Here is the chemical problem. The target is DUF4258 domain-containing protein, from Candidatus Aerophobetes bacterium Ae_b3a, and the binder is a nanobody, which reaches it mainly through its three variable loops, CDR1, CDR2 and CDR3. The site on the target is mixed. Oily and aromatic side chains line its strands, basic residues sit on its helices and at one loop, and acidic residues lie close by. A binder therefore has to bury greasy surface while placing each charge opposite a suitable partner. Which of its side chains matter most for that?

No one has measured binding here: the structures and the effects described are all the output of a structure prediction model.

Target sequence: MTLVSPRLEYTMAFDFSRTTSFRLRAKLLRYVILGKKTWRHIIKERHRGHVQYNEKLIRETLQNPDSIRQSEDDLDVYFYIKKAEKYWVGPGISVTTKEFRYLIVVVEKNRRFIITMYTSPKIQGGKQIWP

Starting nanobody: EVQLQESGGGLVQAGGSLRLSCAASGRTKRYYFMGWFRQAPGKEREFVAEIFVLVPPTYYADSVKGRFTISRDNAKNTVYLQMNSLKPEDTAVYYCAAFKGDPYDDYYWGQGTQVTVSS

Predicted complex (target, then binder):
Amino acid sequence: MTLVSPRLEYTMAFDFSRTTSFRLRAKLLRYVILGKKTWRHIIKERHRGHVQYNEKLIRETLQNPDSIRQSEDDLDVYFYIKKAEKYWVGPGISVTTKEFRYLIVVVEKNRRFIITMYTSPKIQGGKQIWP
Amino acid sequence: EVQLQESGGGLVQAGGSLRLSCAASGRTKRYYFMGWFRQAPGKEREFVAEIFVLVPPTYYADSVKGRFTISRDNAKNTVYLQMNSLKPEDTAVYYCAAFKGDPYDDYYWGQGTQVTVSS
């Protein structure tokens, strides 16, 4: 059963009740850090609307990206990019994968932390460094 | 730390346009977000618009979508808010804000610039 209710697949979220951060496995960097304040500010407060981000989507994008690009404007920044055709948005938002073709996780590579994440119909910059 | 200087506020008739500018100086590294908030008399400060300084995305409050555009000039470390089709309810002090995208949730604020929209 590869697809269950989208609600069940997208209800998992990082639980910060007993920690202020998570270390997540990431291609090329071994791990990156997701902080509680970053999660609260970027995902819950600014990015609500059409996409509900969850733990599975973030982990999949970091561990099994389709590509990784380095920002040309800030060489310390990597974009982990995954085609969103395998992702579903959360309850109350019904969009096709074509509207959200790419999920992008933005990482600072030296201190290994997640800056933000977002979806986009297109890839908008950076030099591909992987594969 | 980072220092933010707003400019471009003023008095304008309803339906008119203004462009706000926010010049960032000092320690600007690690501030991956810049944006605008506003505060009308007797109200809480509210979010208006935000830009990720490296690439899109941009974000807007519902009340300004389609009328306001946030943009950035990377060479000048300056963020702009183009405000079109202004309404009296847009009257407020507009504050530039800079925000880190790391584990710290620190806003740094400018001094504010008054925008007054007359009917």

Residues are numbered sequentially along each chain, not by an antibody scheme. The starting nanobody is the first reference, and each mutant is compared with the reference of the moment.

**Proline 57, lysine 100 and tyrosine 107**

If proline 57 to isoleucine, lysine 100 to serine and tyrosine 107 to aspartate were the only differences from the reference, would binding remain the same? No, it is predicted to increase by a large margin, so all three edits enter the reference.

In CDR3, the binder's Tyr107 hydrogen-bonds to the target's His41; Asp107 instead forms a salt bridge with the target's Lys37. The backbone of the binder's Asp105 also gains a hydrogen bond to Lys37, while Phe99 stops packing against His41. In CDR2, residue 57 rests on the target's Tyr118 before and after, and residue 100 in CDR3 has no lasting contact either way. An acid facing a lysine is a sensible match, but the three edits came together, so none can claim the gain.

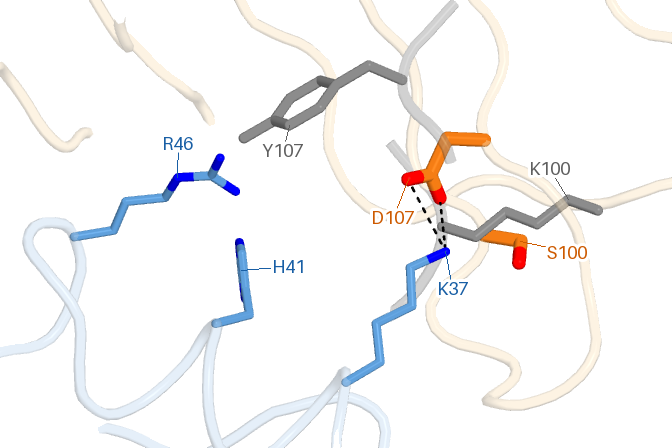
Close-up of tyrosine 107 to aspartate and lysine 100 to serine, with the old side chains in gray, the new ones in orange and the target's Lys37, His41 and Arg46 in blue. Each close-up shows one of several predicted models, with close polar atoms joined by dashes; only those that persist from model to model count as bonds in the text.

**Aspartate 105**

Does aspartate 105 to glutamine compromise recognition of the target? No, recognition is predicted to be essentially unaffected, and the reference stays as it was.

This CDR3 residue holds the target's Lys37 through its backbone. In the mutant that hydrogen bond is gone, and Gln105 only grazes Lys37 and Arg111. The lost bond was probably not worth much to the complex as modelled.

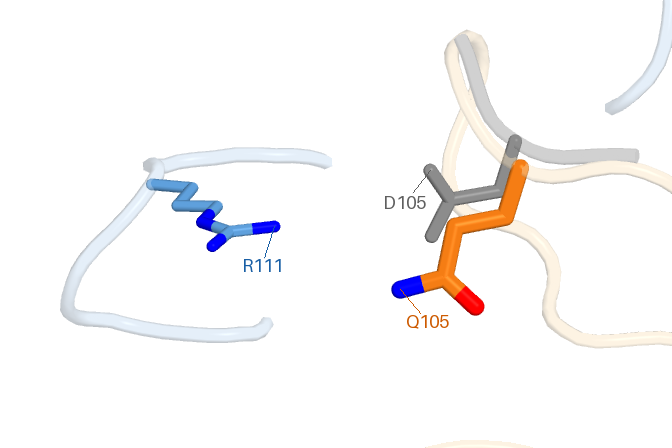
Close-up of aspartate 105 to glutamine beside the target's Arg111.

**Arginine 30, tyrosine 32 and tyrosine 59**

What do arginine 30 to asparagine, tyrosine 32 to lysine and tyrosine 59 to histidine do to the strength of the complex? Together they are predicted to weaken it, and none is kept.

In CDR1 of the reference, Arg30 forms salt bridges with the target's Asp74, Asp76 and Glu108; Asn30 has no lasting contact. Tyr32, also in CDR1, hydrogen-bonds to Asp74 and packs on Val77 and Ile115. Lys32 gains a salt bridge with Asp74 and keeps Ile115, but loses Val77. In CDR2, residue 59 stays against Arg46, with His59 also reaching Arg48. The losses gather in CDR1, though this mutant cannot say which edit does the harm.

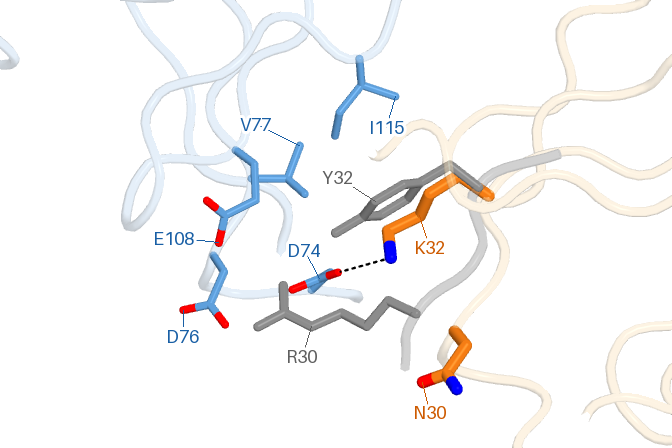
Close-up of tyrosine 32 to lysine and arginine 30 to asparagine, with the target's Asp74, Asp76, Val77, Glu108 and Ile115.

**Tyrosine 32, to valine**

Is the binding of the nanobody to the target lower or higher after tyrosine 32 to valine? Far lower, according to the prediction, so the reference keeps its tyrosine.

Tyr32 combines a hydrogen bond to the target's Asp74 with packing on Val77 and Ile115. The model does not place Val32 reliably, so its new contacts cannot be read. Valine is smaller and its side chain cannot hydrogen-bond, which probably costs it both halves of tyrosine's role.

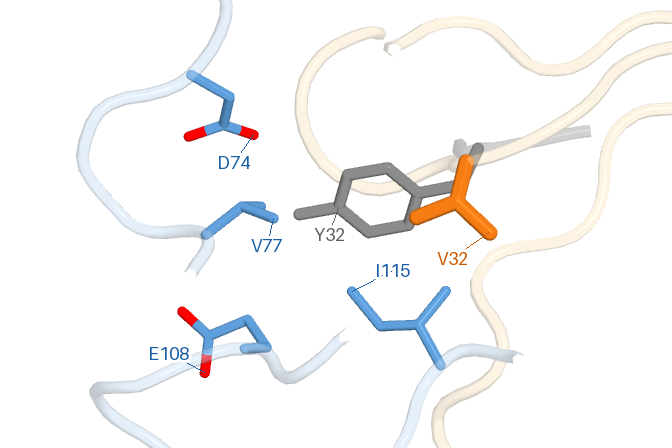
Close-up of tyrosine 32 to valine, with the target's Asp74, Val77, Glu108 and Ile115.

**Arginine 30, to leucine**

May I ask you to tell me whether the arginine 30 to leucine mutant binds the target less or more avidly than the reference? About equally avidly, by prediction, and the reference is unchanged.

The edit removes the CDR1 arginine's salt bridges with the target's Asp74, Asp76 and Glu108, leaving Leu30 just touching Arg111. Meanwhile the neighboring Lys29 of the binder forms a salt bridge with Asp76. That nearby positive charge may partly stand in for the lost one.

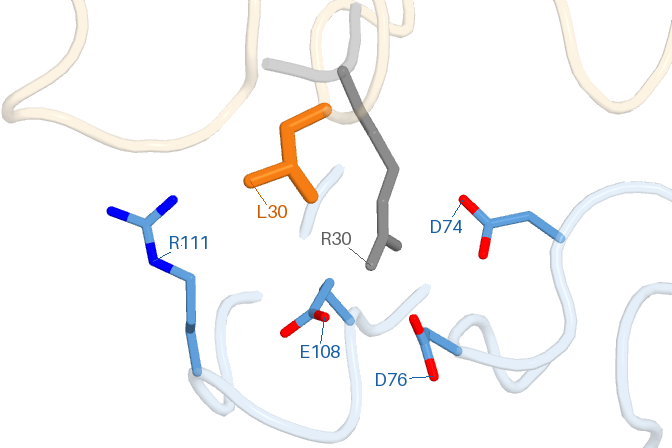
Close-up of arginine 30 to leucine, with the target's Asp74, Asp76, Glu108 and Arg111.

**Arginine 30, glutamate 50 and isoleucine 57**

If arginine 30 to leucine, glutamate 50 to arginine and isoleucine 57 to phenylalanine were the only differences from the reference, would binding remain the same? No, it is predicted to decrease, and the edits are dropped.

In CDR2, Glu50 has a salt bridge with the target's Arg46. Arg50 pairs with Glu45 instead, while still hydrogen-bonding to His41. Phe57 packs on Tyr118, as Ile57 did. Leu30 now lies against Glu108, Arg111 and Phe113, and Lys29 bridges Asp74 and Asp76. Elsewhere, Phe33 leaves His41 and the Asp105 backbone lets go of Lys37. Leucine 30 alone made little difference, so suspicion falls on the other two edits or on the combination. Placing a positive charge near Arg46 is a plausible cost, but it is not isolated here.

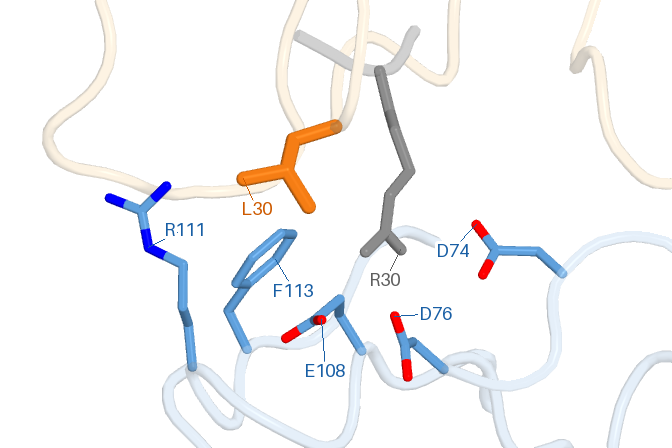
Close-up of arginine 30 to leucine in the triple mutant, with the target's Asp74, Asp76, Glu108, Arg111 and Phe113.

**Leucine 54**

Does leucine 54 to asparagine compromise recognition of the target? Yes, recognition is predicted to be badly compromised, and leucine stays in the reference.

Leu54, in CDR2, packs on the target's Asp74 and Val77. Asn54 gains a hydrogen bond to Asp74 but gives up Val77. Around it, Tyr32 loses its own hydrogen bond to Asp74, Arg30 its salt bridge with Glu108, and Phe33 its packing on Thr116; Tyr32 gains contact with Phe113. A polar side chain is likely a poor replacement for an oily one beside Val77, and the new hydrogen bond does not appear to repay the loss.

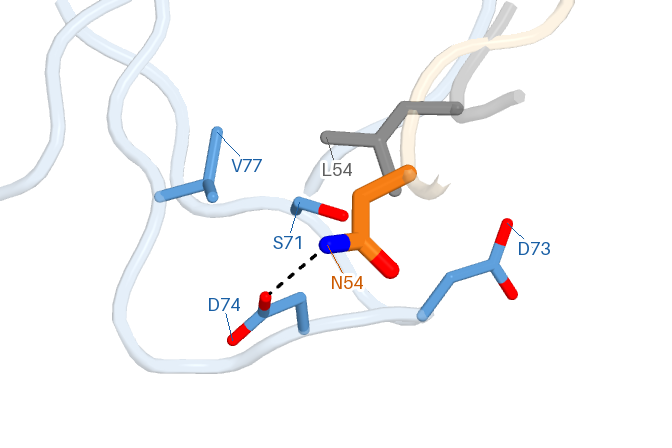
Close-up of leucine 54 to asparagine, with the target's Ser71, Asp73, Asp74 and Val77.

**Tyrosine 32, to glycine**

What does tyrosine 32 to glycine do to the strength of the complex? It is predicted to weaken it, so the reference remains as it was.

Gly32 has no side chain, and little remains beyond a light touch on the target's Ile115. The hydrogen bond to Asp74 and the packing on Val77 disappear, as does the salt bridge between Arg30 and Glu108. The binder's Tyr31 moves onto Glu108, Phe113 and Ile115, which may explain why the predicted loss is smaller than with valine.

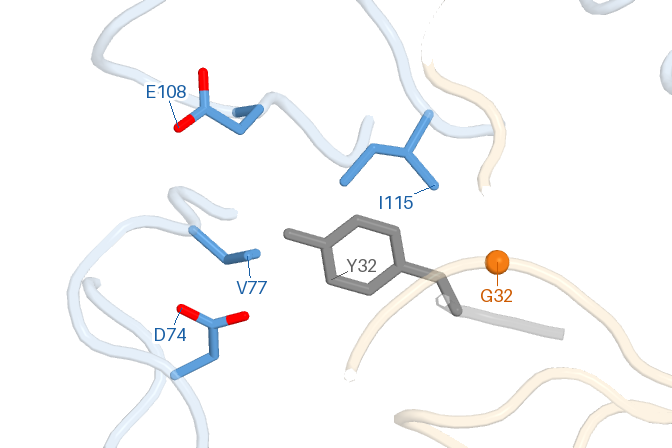
Close-up of tyrosine 32 to glycine, with the target's Asp74, Val77, Glu108 and Ile115.

**Aspartate 102**

Is the binding of the nanobody to the target lower or higher after aspartate 102 to serine? Higher, the model predicts, and serine 102 joins the reference.

In CDR3, Asp102 has a salt bridge with the target's Arg111 and packs on Phe113. Ser102 keeps only the packing. The binder's Tyr104 now lies against both Arg111 and Phe113, while Arg30 loses its salt bridge with Asp76. The aromatic contact from Tyr104 may more than cover the lost charge pair.

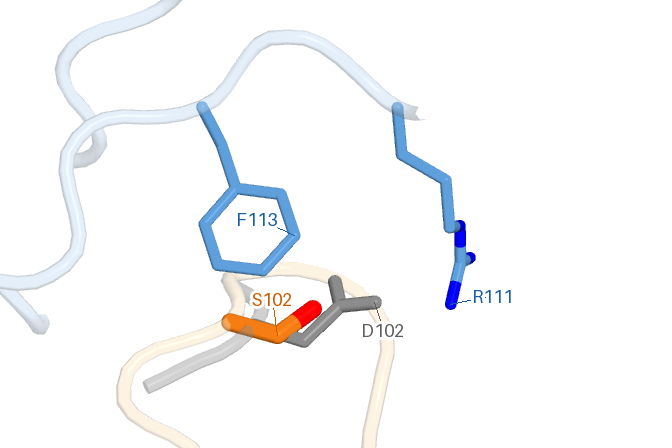
Close-up of aspartate 102 to serine, with the target's Arg111 and Phe113.

**Phenylalanine 33**

May I ask you to tell me whether the phenylalanine 33 to valine mutant binds the target less or more avidly than the reference? Less avidly, by prediction, and phenylalanine is retained.

Phe33, in CDR1, packs on the target's His41, Ile115 and Thr116, whereas Val33 only skims His41. Other binder residues pick up contacts: Phe47 on Arg46, Phe52 on Tyr118 and Tyr59 on His47. These do not seem to make up for the large aromatic side chain; valine is probably too small to cover the same surface.

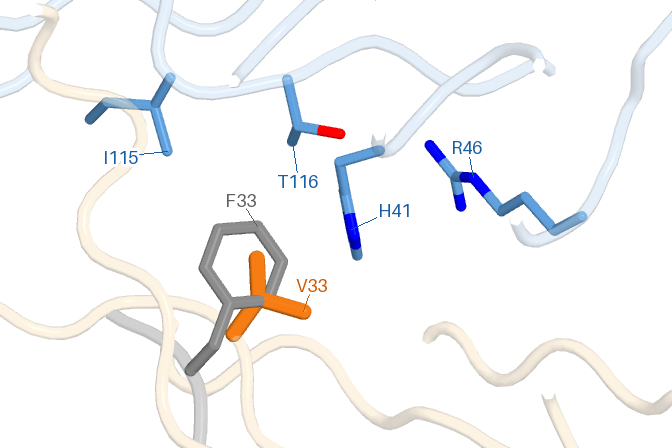
Close-up of phenylalanine 33 to valine, with the target's His41, Arg46, Ile115 and Thr116.

**Aspartate 105, to isoleucine**

If aspartate 105 to isoleucine were the only difference from the reference, would binding remain the same? Yes, it is predicted to stay about the same, and the edit is not carried forward.

In the present reference, Asp105 forms a salt bridge with the target's Arg111. Ile105 loses it and merely brushes Lys37. As with glutamine earlier, the complex appears to tolerate the change, so this CDR3 charge is probably not essential.

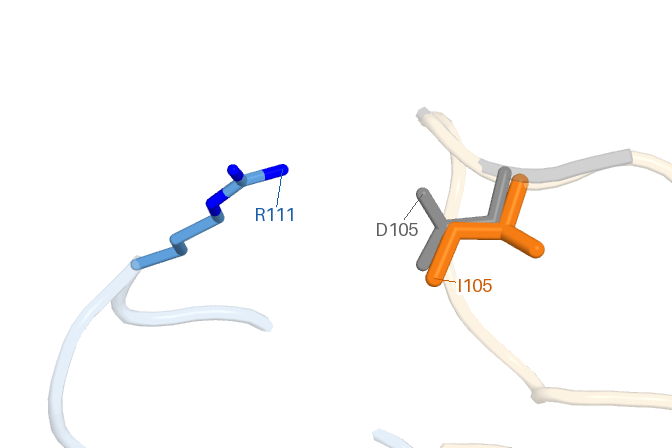
Close-up of aspartate 105 to isoleucine beside the target's Arg111.

**Tyrosine 59, to serine**

Does tyrosine 59 to serine compromise recognition of the target? No, recognition is predicted to be much the same, and the reference does not change.

Tyr59, in CDR2, packs on the target's Glu45 and Arg46 and hydrogen-bonds to Arg46. The small Ser59 keeps only a faint contact with Glu45. Those visible losses carry little predicted cost, so the tyrosine's contacts may contribute only modestly here.

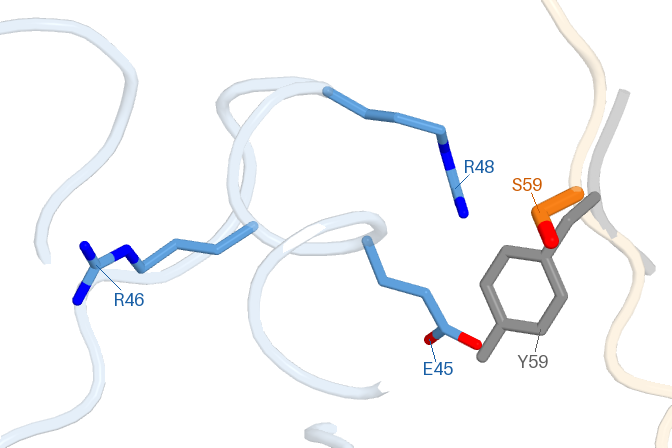
Close-up of tyrosine 59 to serine, with the target's Glu45, Arg46 and Arg48.

**Glycine 101**

What does glycine 101 to methionine do to the strength of the complex? It is predicted to strengthen it, and methionine 101 enters the reference.

The backbone of this CDR3 residue hydrogen-bonds to the target's Thr38 before and after. Methionine adds a side chain that packs on Thr38, His41 and Ile115. Phe47 also meets Arg46, Glu50 hydrogen-bonds to His47, and Val55 touches Gln124, while Phe33 gives up Ile115. The likely benefit is extra oily surface gained without losing the backbone bond.

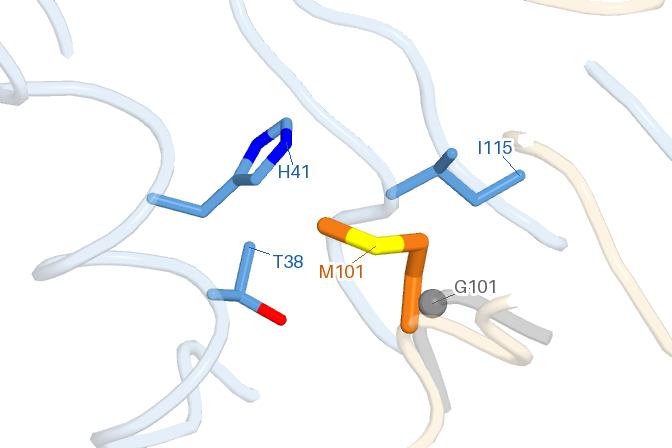
Close-up of glycine 101 to methionine, with the target's Thr38, His41 and Ile115.

**Tyrosine 32, to threonine**

Is the binding of the nanobody to the target lower or higher after tyrosine 32 to threonine? Far lower, by prediction, and tyrosine stays.

In this reference Tyr32 hydrogen-bonds to the target's Asp74 and packs on Val77, Phe113 and Ile115. Thr32 retains only Ile115. Val55 also loses Gln124, and Met101 loses Thr38. Threonine has a hydroxyl group but no aromatic ring, so a polar group alone seems insufficient.

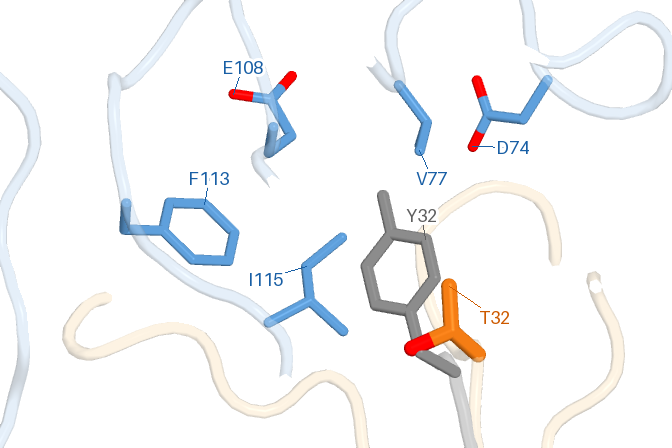
Close-up of tyrosine 32 to threonine, with the target's Asp74, Val77, Glu108, Phe113 and Ile115.

**Tyrosine 59, to leucine**

May I ask you to tell me whether the tyrosine 59 to leucine mutant binds the target less or more avidly than the reference? Less avidly, the model predicts, so the edit is set aside.

Tyr59 packs on the target's Arg46 and His47; Leu59 only grazes Glu45 and Arg46. Phe47 also leaves Arg46, and Glu50 loses its hydrogen bond to His47, while Met101 gains Lys37. Serine lost similar contacts at little cost, though in a reference without Met101. The contacts do not settle why leucine fares worse.

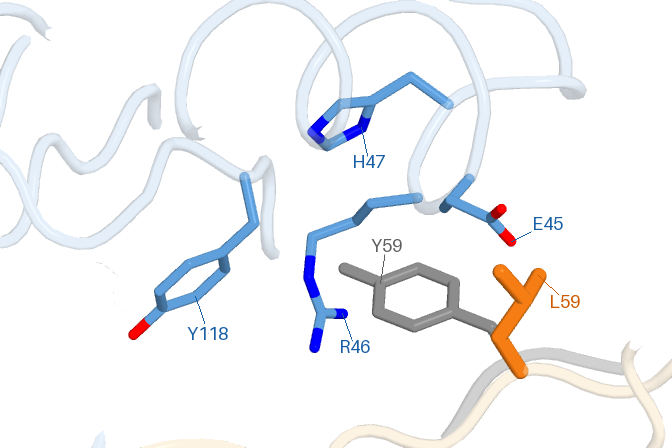
Close-up of tyrosine 59 to leucine, with the target's Glu45, Arg46, His47 and Tyr118.

**Valine 55**

If valine 55 to threonine were the only difference from the reference, would binding remain the same? Yes, it is predicted to be about the same, and valine remains.

Val55, in CDR2, packs on the target's Phe79 and Gln124. Thr55 touches both only lightly, along with Tyr118. The two side chains are similar in size, which may be why the swap matters little.

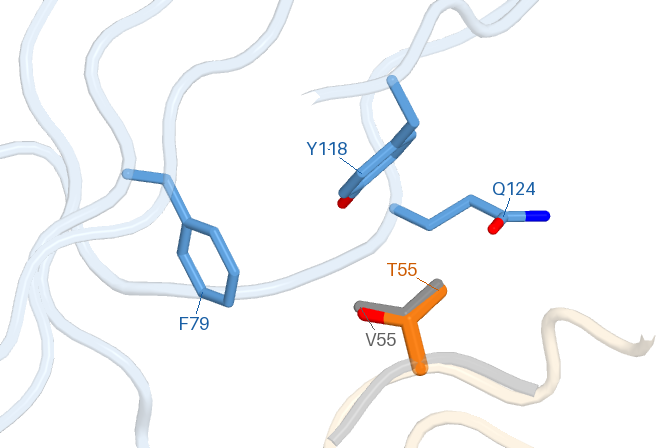
Close-up of valine 55 to threonine, with the target's Phe79, Tyr118 and Gln124.

**The design that stands at the end**

The best design carries isoleucine 57, serine 100, methionine 101, serine 102 and aspartate 107. Its predicted binding is far better than that of the starting nanobody.

Final nanobody: EVQLQESGGGLVQAGGSLRLSCAASGRTKRYYFMGWFRQAPGKEREFVAEIFVLVPITYYADSVKGRFTISRDNAKNTVYLQMNSLKPEDTAVYYCAAFSMSPYDDDYWGQGTQVTVSS

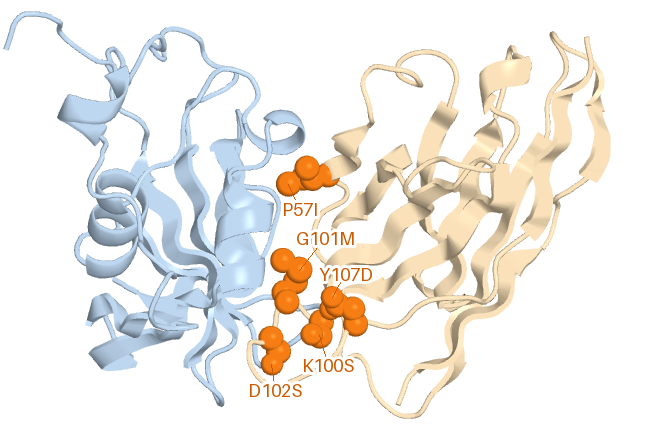
The whole final complex, with the target in pale blue, the binder in pale orange and the side chains that differ from the start as orange spheres.

**What this target wants from a binder**

The predictions favor an aromatic core in CDR1. Position 32 wants tyrosine, which joins a hydrogen bond to the target's Asp74 with packing on its strands; valine, threonine and glycine all lose out. Position 33 favors phenylalanine over the smaller valine. In CDR2, position 54 favors oily leucine beside Val77, and asparagine is best avoided.

In CDR3, the predictions favor methionine at 101 and serine at 102. Aspartate 107 suits Lys37 on paper, but it arrived with two other edits, so its own share is unknown. Keeping glutamate at 50, opposite Arg46, is likewise reasonable but untested alone.

Other positions look more forgiving: 30 accepts leucine, 55 accepts threonine, and 105 accepts glutamine or isoleucine. Position 59 is less clear, since serine is tolerated and leucine is not, in different references. The broader lesson is that a salt bridge or hydrogen bond in the model is no guarantee of a better design. Here, the predictions most clearly punish losing well-placed aromatic and oily side chains.